# Fitting a helical minibinder to CysO-cysteine peptidase

This site on the bacterial CysO-cysteine peptidase mixes exposed leucine, proline and tryptophan side chains with glutamates and arginines. Covering nonpolar surface is generally favorable, but taking water from a charged group is costly unless a new partner replaces it. A binder has to manage both on one face.

Target sequence: MKLLLPTELAEAIRTHAQEEYPHECCGALLGREEGEQRFVAQVIRLANERTEERERRFFVSPEQVLRVERQASREGLLLLGFYHSHPDHPAIPSEYDRQHALPWYSYLIVSVRQGIPAEIRSWRLREDRSQFDEETLFQQEPSP

Starting minibinder, 64 residues: QNEERERRIRFLEKKIERFLKLAKFLAEQAEKDPEKAKPYQEVLEELAKLMEEYLEEIERERRR

Computed backbone of the complex, before any changes:
């Protein structure tokens, strides 16, 4: 499993995560899929609408998924998955992430340590929802 | 060209497959939590409309 993330999109994700620190940010990944490889073409910032909960946690509602799917269709792209940030925590899925993720999507996590974006890692939940498997992330510039 | 038509059909089929999996997940969640039933029903209806649109487009591509 591989995810190709253009450098400028990786920087856009890092900037978003830094702007929202110490709070979690989230967004959607749109692109193309060929076999087991996914190619991110566009990222979309999303509002974390569940901020009233005691623990500020990433949550993408079914309505947000539908809106992003409609946008993806207009662009001729697939919804590949989502990104979110982990302020002062590693780029590893939490139990909350596992309970709220869907197996078909890529989940990109960016760690932000003391306000500075750090590692970005990508994950996919197994079909039985038992655990995440790490997805190989390639950061490169798009070909002309 | 036939390759472009086939690629578009596969793209739409993949979207429908993912929507069916999402619909199953939402239905299961709504069954477990009554407060999710109504808002998830509305999303499920919208997903059904999108899938119908994709199915109609696949039929159009197959006739070309």
């Amino acid at each position: 499993m591989k995810l190709l993330l253009p450098t400028e999109l990786a920087e856009a994700i890092r900037t978003h995560a830094q702007e929202e620190y110490p709070h979690e940010c989230c967004g959607a990944l749109l692109g193309r899929e060929e076999g087991e490889q996914r190619f991110v073409a566009q990222v979309i910032r999303l509002a974390n609408e569940r901020t009233e909960e005691r623990e500020r946690r990433f949550f993408v509602s079914p309505e947000q998924v539908l809106r992003v799917e409609r946008q993806a269709s207009r662009e001729g792209l697939l919804l590949l998955g989502f990104y979110h940030s982990h302020p002062d925590h590693p780029a590893i899925p939490s139990e909350y992430d596992r309970q709220h993720a869907l197996p078909w999507y890529s989940y990109l996590i960016v760690s932000v340590r003391q306000g500075i974006p750090a590692e970005i890692r990508s994950w996919r939940l197994r079909e039985d929802r038992s655990q995440f498997d790490e997805e190989t992330l390639f950061q490169q510039e798009p070909s002309p | 060209q036939n390759e472009e038509r086939e690629r578009r059909i596969r793209f739409l089929e993949k979207k429908i497959e993912r929507f069916l999996k999402l619909a199953k997940f939402l239905a299961e969640q709504a069954e477990k939590d009554p407060e999710k039933a109504k808002p998830y029903q509305e999303v499920l209806e919208e997903l059904a409309k999108l899938m119908e649109e994709y199915l109609e487009e696949i039929e159009r591509e197959r006739r070309r």

Every structure and binding outcome here is computed, and none comes from a measurement.

The binder's first helix runs from a target loop at Gly76 to Leu78 toward the target's Leu102 and Trp104. Its second helix, carrying Tyr40 through Tyr54, follows the target helix from Pro62 to Ser73. Each mutant is made from the running best and compared with it.

## The charged residues in the middle of the site

With tyrosine in place of Arg18 and phenylalanine in place of Glu46, the binder is predicted to underperform the running best, here the starting design. Arg18 forms a salt bridge with target Glu33 and a hydrogen bond to the backbone of target Leu79, while Glu46 pairs with target Arg70. Neutral rings cannot replace those charge pairs, which may explain the loss. The mutant cannot be placed reliably on the target, however, and neither mutation can be blamed alone. Both are dropped.

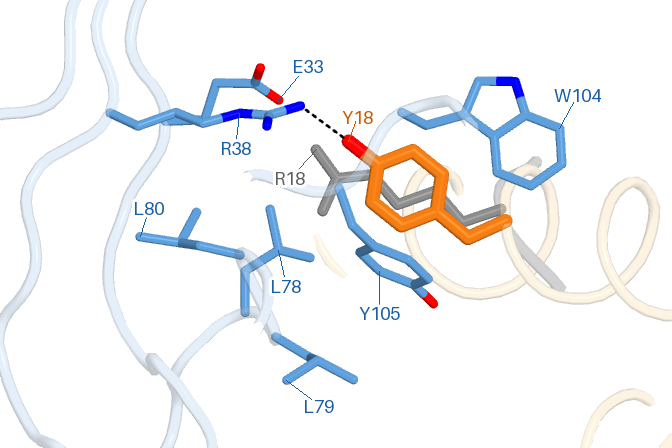
Tyrosine (orange) in place of binder Arg18 (gray), with target residues including Glu33, Arg38 and Leu79 in blue. The close-ups each come from a single predicted structure, whose polar contacts are dashed; the text counts only contacts that most of the models share.

Think of tyrosine in place of Phe19 as neutral for predicted binding. The ring still rests against target Glu69, and its hydroxyl adds a hydrogen bond to that residue. The bond may only repay the cost of taking both groups out of water. Phe19 stays for now.

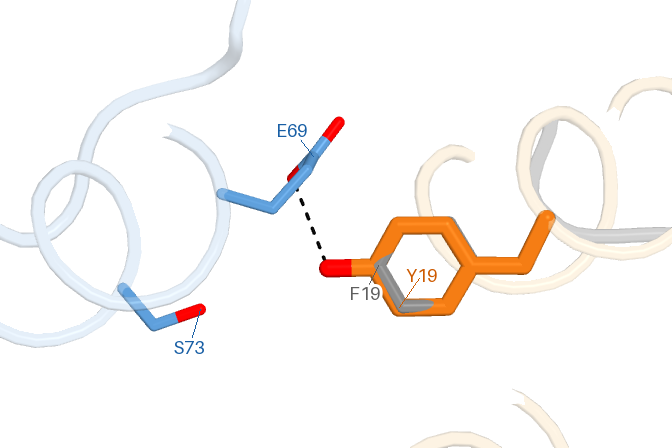
Tyrosine in place of binder Phe19, beside target Glu69 and Ser73.

## Nonpolar contacts along the first helix

The model says tyrosine in place of Leu22 strengthens the interface. Leucine only grazes target Val65, Leu102 and Trp104, whereas tyrosine settles against them, so the longer side chain appears to fill space that leucine leaves open. Tyr22 is carried forward.

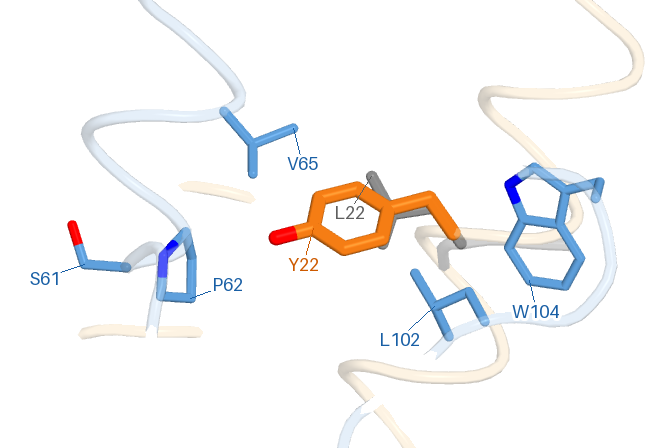
Tyrosine in place of binder Leu22, among target Pro62, Val65, Leu102 and Trp104.

If isoleucine goes in place of Phe11 and leucine in place of Phe25, the binder is expected to bind far worse. Phe11 covers target Gly76, Leu77 and Leu78, and Phe25 lies on target Leu102. Losing a broad ring at each end of this stretch may loosen the helix, but there is no trustworthy arrangement of the mutant complex to confirm it. Neither mutation is kept.

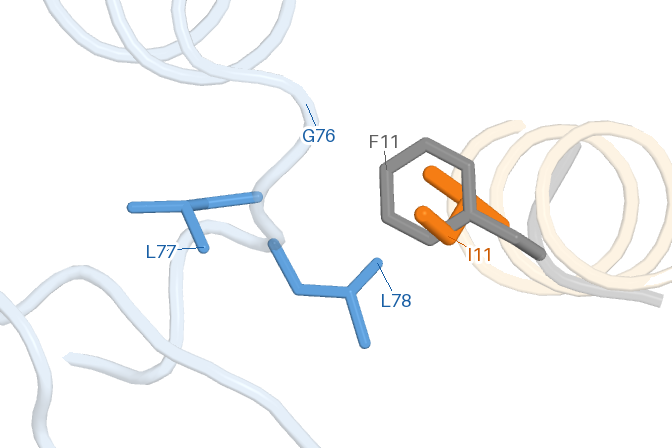
Isoleucine in place of binder Phe11, by target Gly76, Leu77 and Leu78.

With tyrosine in place of Phe25, the binder outperforms the running best in the prediction. Either ring lies against target Leu102, so the contacts do not explain the gain. One possibility is that the hydroxyl suits a partly exposed position. Tyr25 joins Tyr22 in the running best.

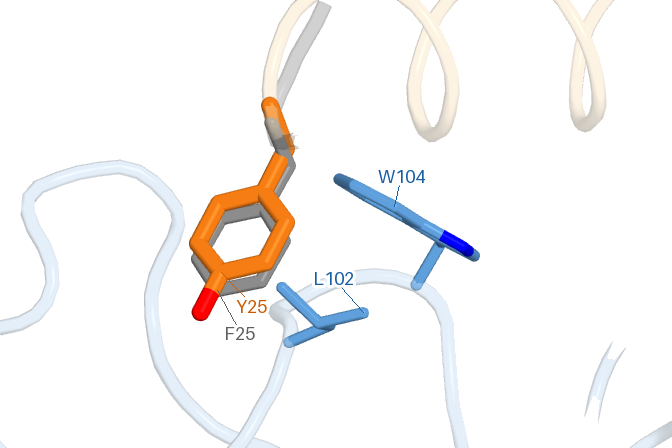
Tyrosine in place of binder Phe25, near target Leu102 and Trp104.

Think of valine in place of Leu26 as a downgrade to predicted binding. Both side chains touch target Pro62. Valine is shorter and branches next to the backbone, which helices tolerate less well, so looser packing or a less stable helix could be responsible. Leu26 stays.

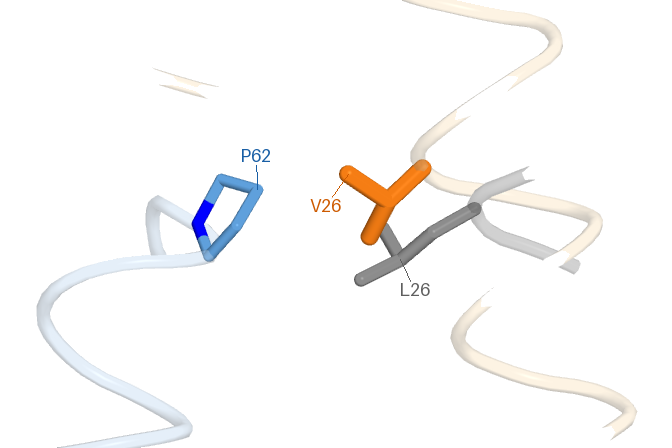
Valine in place of binder Leu26, against target Pro62.

## Around the target's Leu102 and Trp104

The model says tyrosine in place of Lys21 weakens the interface. Lysine lies along target Trp104. Tyrosine keeps that contact and reaches target Pro103, while binder Tyr54 gains a hydrogen bond to target Glu69. Added contacts therefore need not mean a better design. The lost positive charge might matter near target Glu127, although the running best shows no salt bridge there. Lys21 is retained.

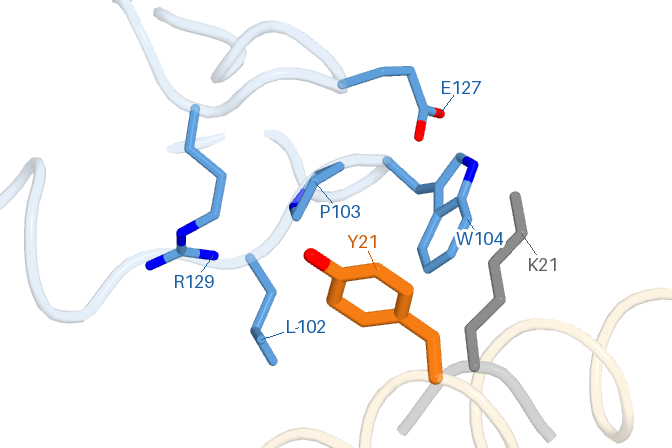
Tyrosine in place of binder Lys21, with target Pro103, Trp104 and Glu127.

If asparagine goes in place of Lys21 and glutamine in place of Tyr25, predicted binding is far worse. The original residues cover target Trp104 and Leu102, and polar amides offer less nonpolar surface for that job. This reading is tentative, since the mutant's position on the target is uncertain and the mutations come together. The running best is unchanged.

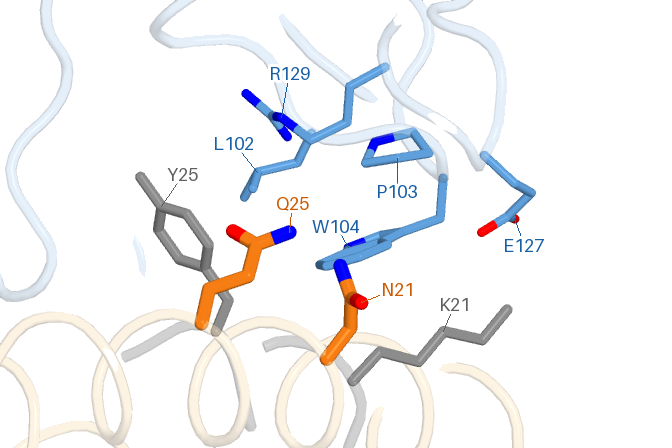
Asparagine in place of binder Lys21 and glutamine in place of Tyr25, overlaid on the earlier design's pose near target Leu102 and Trp104.

With phenylalanine in place of Tyr25 and glutamine in place of Leu47, the binder is computed to underperform the running best. Position 25 still meets target Leu102, position 47 still only brushes target Leu66, and binder Tyr54 gains a hydrogen bond to target Glu69. These contacts leave the loss unexplained. It agrees with the earlier preference for Tyr25, though Gln47 may contribute, and both mutations are set aside.

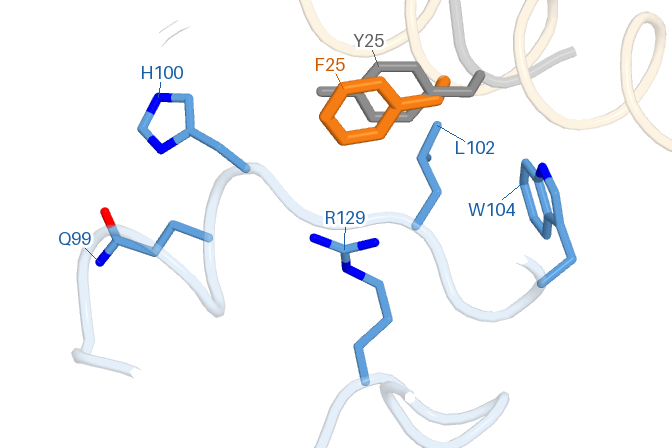
Phenylalanine in place of binder Tyr25, near target Gln99, His100, Leu102 and Trp104.

Think of asparagine in place of Tyr25 as a large downgrade to modelled binding. Asparagine still touches target Leu102, but binder Arg18 loses its bond to the target's Leu79 backbone, Tyr22 leaves target Trp104, and Tyr40 leaves target Pro62. New packing of binder Pro39 on target Pro62 and binder Glu46 on target Arg70 does not compensate. A ring at position 25 may help seat the whole binder, and Tyr25 stays.

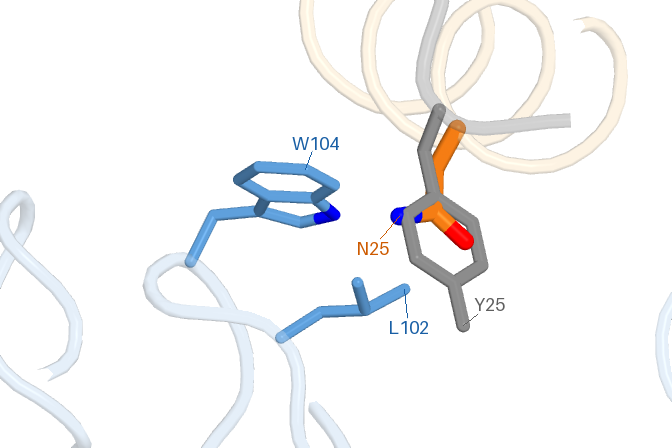
Asparagine in place of binder Tyr25, beside target Leu102 and Trp104.

## From the target's Leu78 loop to its Val65 patch

The model says lysine in place of Phe11, together with leucine in place of Lys15, weakens the interface. Both new residues contact only target Leu78. Gone are Phe11's cover of target Gly76 and Leu77, Lys15's salt bridge to target Glu69, and its hydrogen bonds to target Ser73 and the Leu77 backbone. Binder Arg18 also loses its backbone bond. These losses plausibly outweigh new salt bridges from binder Lys21 to target Glu127 and binder Glu53 to target Arg70. The pair is discarded.

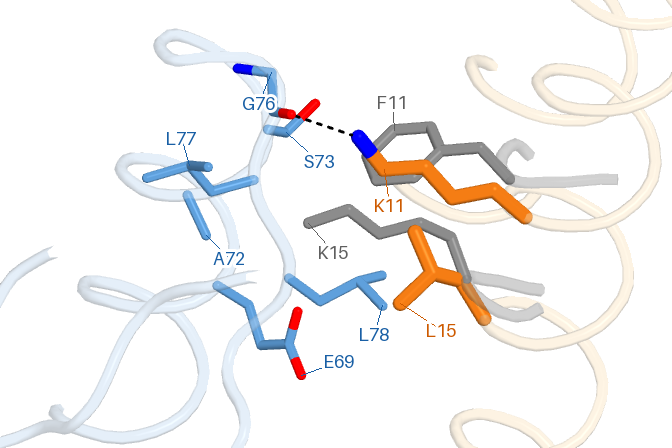
Lysine in place of binder Phe11 and leucine in place of Lys15, with target Glu69, Ser73 and Gly76 to Leu78.

If phenylalanine goes in place of Tyr22, the binder is expected to bind worse. The ring keeps target Pro62, Val65 and Leu102 but no longer meets Trp104. Only the hydroxyl differs, so it probably adds reach or helps orient the ring. Tyr22 remains.

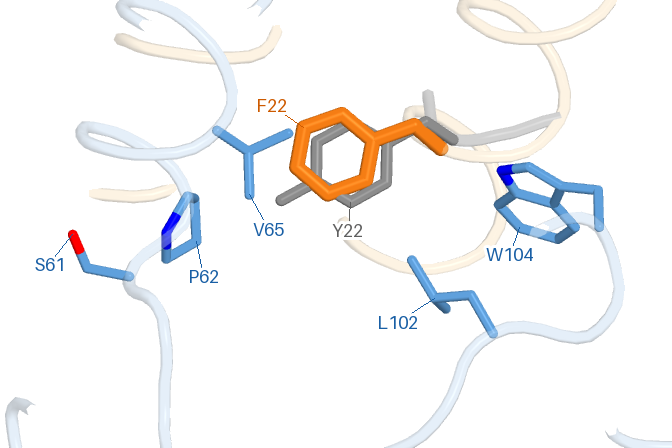
Phenylalanine in place of binder Tyr22, among target Pro62, Val65, Leu102 and Trp104.

With glutamate in place of Arg18, the binder falls below the running best in predicted binding. The salt bridge to target Glu33 becomes a meeting of negative charges, and the bond to the target's Leu79 backbone disappears. Arginine itself sits near a like charge, target Arg38, but its favorable contacts seem to outweigh that cost. Arg18 is kept.

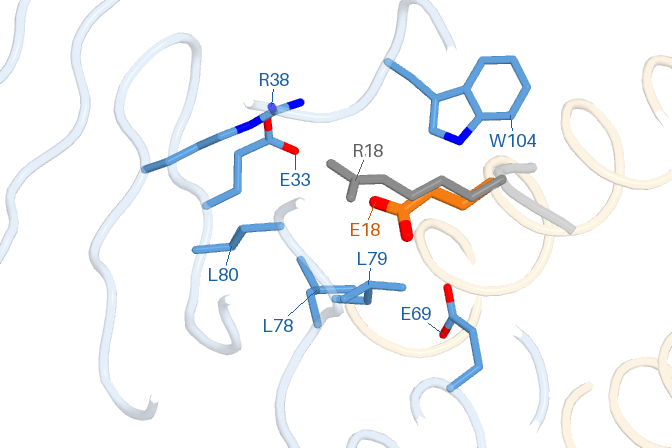
Glutamate in place of binder Arg18, near target Glu33, Arg38 and Leu79.

Think of tryptophan in place of Tyr22 as a large downgrade to predicted binding. It touches target Pro62, Val65, Leu102 and Trp104 just as tyrosine does, and binder Lys21 gains a salt bridge to target Glu127, so the contacts offer no explanation. Perhaps the double ring is too bulky for a space that leucine and phenylalanine underfill. The running best keeps Tyr22.

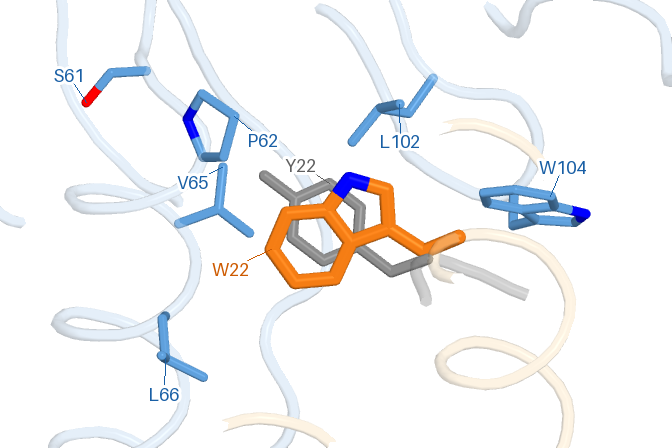
Tryptophan in place of binder Tyr22, among target Pro62, Val65, Leu66, Leu102 and Trp104.

## The target's Glu69 helix and the loop beyond it

The model says asparagine in place of Phe19, together with glycine in place of Glu46, strengthens the interface. Asn19 still lies against target Glu69, while Gly46 gives up the salt bridge to target Arg70 and most of the contact with target Leu66. Elsewhere, binder Arg18, Leu50 and Tyr54 gain packing on target Leu78, Glu69 and Ser73, respectively. Tyr54 loses its hydrogen bond to that serine, and binder Lys15 comes away from target Leu78.

Smaller side chains may let the helices settle differently, even though glycine usually destabilizes a helix. Neither mutation is tested alone, so the credit belongs to the pair, and both are carried forward.

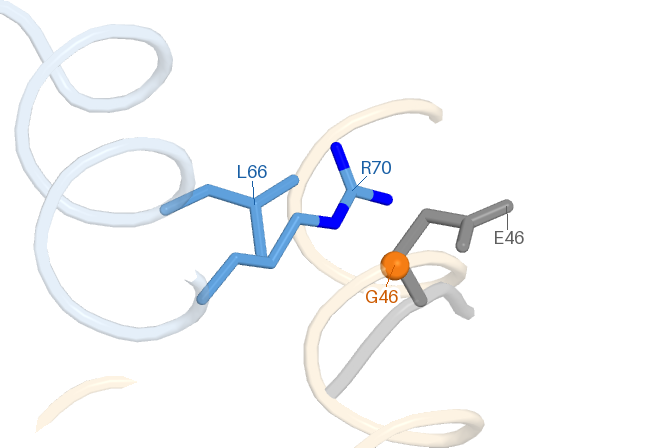
Glycine in place of binder Glu46, opposite target Leu66 and Arg70.

If leucine goes in place of Phe11, the binder is predicted to bind about equally well. Leucine loses target Leu77 but keeps Gly76 and Leu78, suggesting that a nonpolar side chain can serve here without a ring. The running best keeps Phe11.

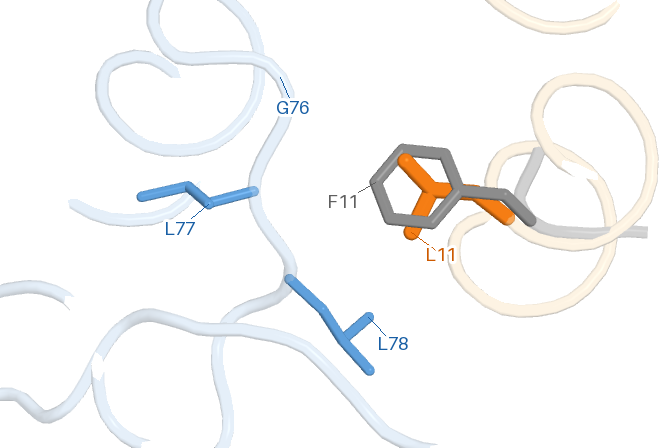
Leucine in place of binder Phe11, by target Gly76, Leu77 and Leu78.

## The interface as a whole

The overall best design has asparagine in place of Phe19, tyrosine in place of both Leu22 and Phe25, and glycine in place of Glu46. It is predicted to bind far better than the start, and its interface is modelled with confidence.

Final sequence: QNEERERRIRFLEKKIERNLKYAKYLAEQAEKDPEKAKPYQEVLEGLAKLMEEYLEEIERERRR

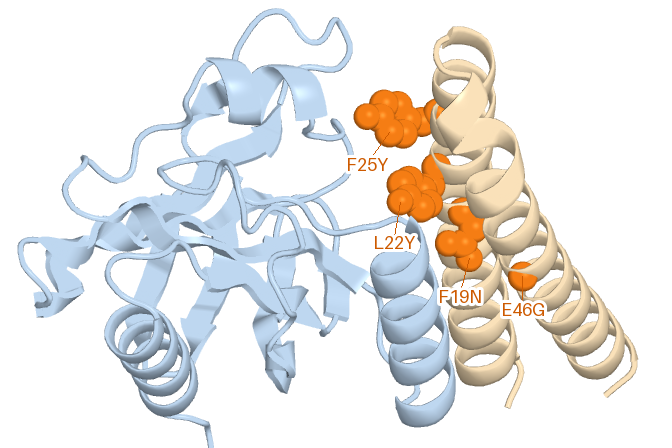
The final complex, with the target pale blue, the binder pale orange and the side chains that differ from the start as orange spheres.

The predictions favor tyrosines at binder positions 22 and 25, over the patch formed by target Val65, Leu102 and Trp104, flanked by Lys21 on target Trp104 and Leu26 on target Pro62. They favor Arg18 facing target Glu33 and the Leu79 backbone, and accept phenylalanine or leucine at position 11. Support for Lys15 opposite target Glu69, and for the small Asn19 and Gly46, comes only from paired mutations.

They disfavor a negative charge at binder position 18, tyrosine at 21, valine at 26 and, most strongly among single mutations, tryptophan at 22 or asparagine at 25. In these models, the target prefers well-fitted rings on its nonpolar patch and positive partners for Glu33 and Glu69, and extra bulk or contacts alone are not enough.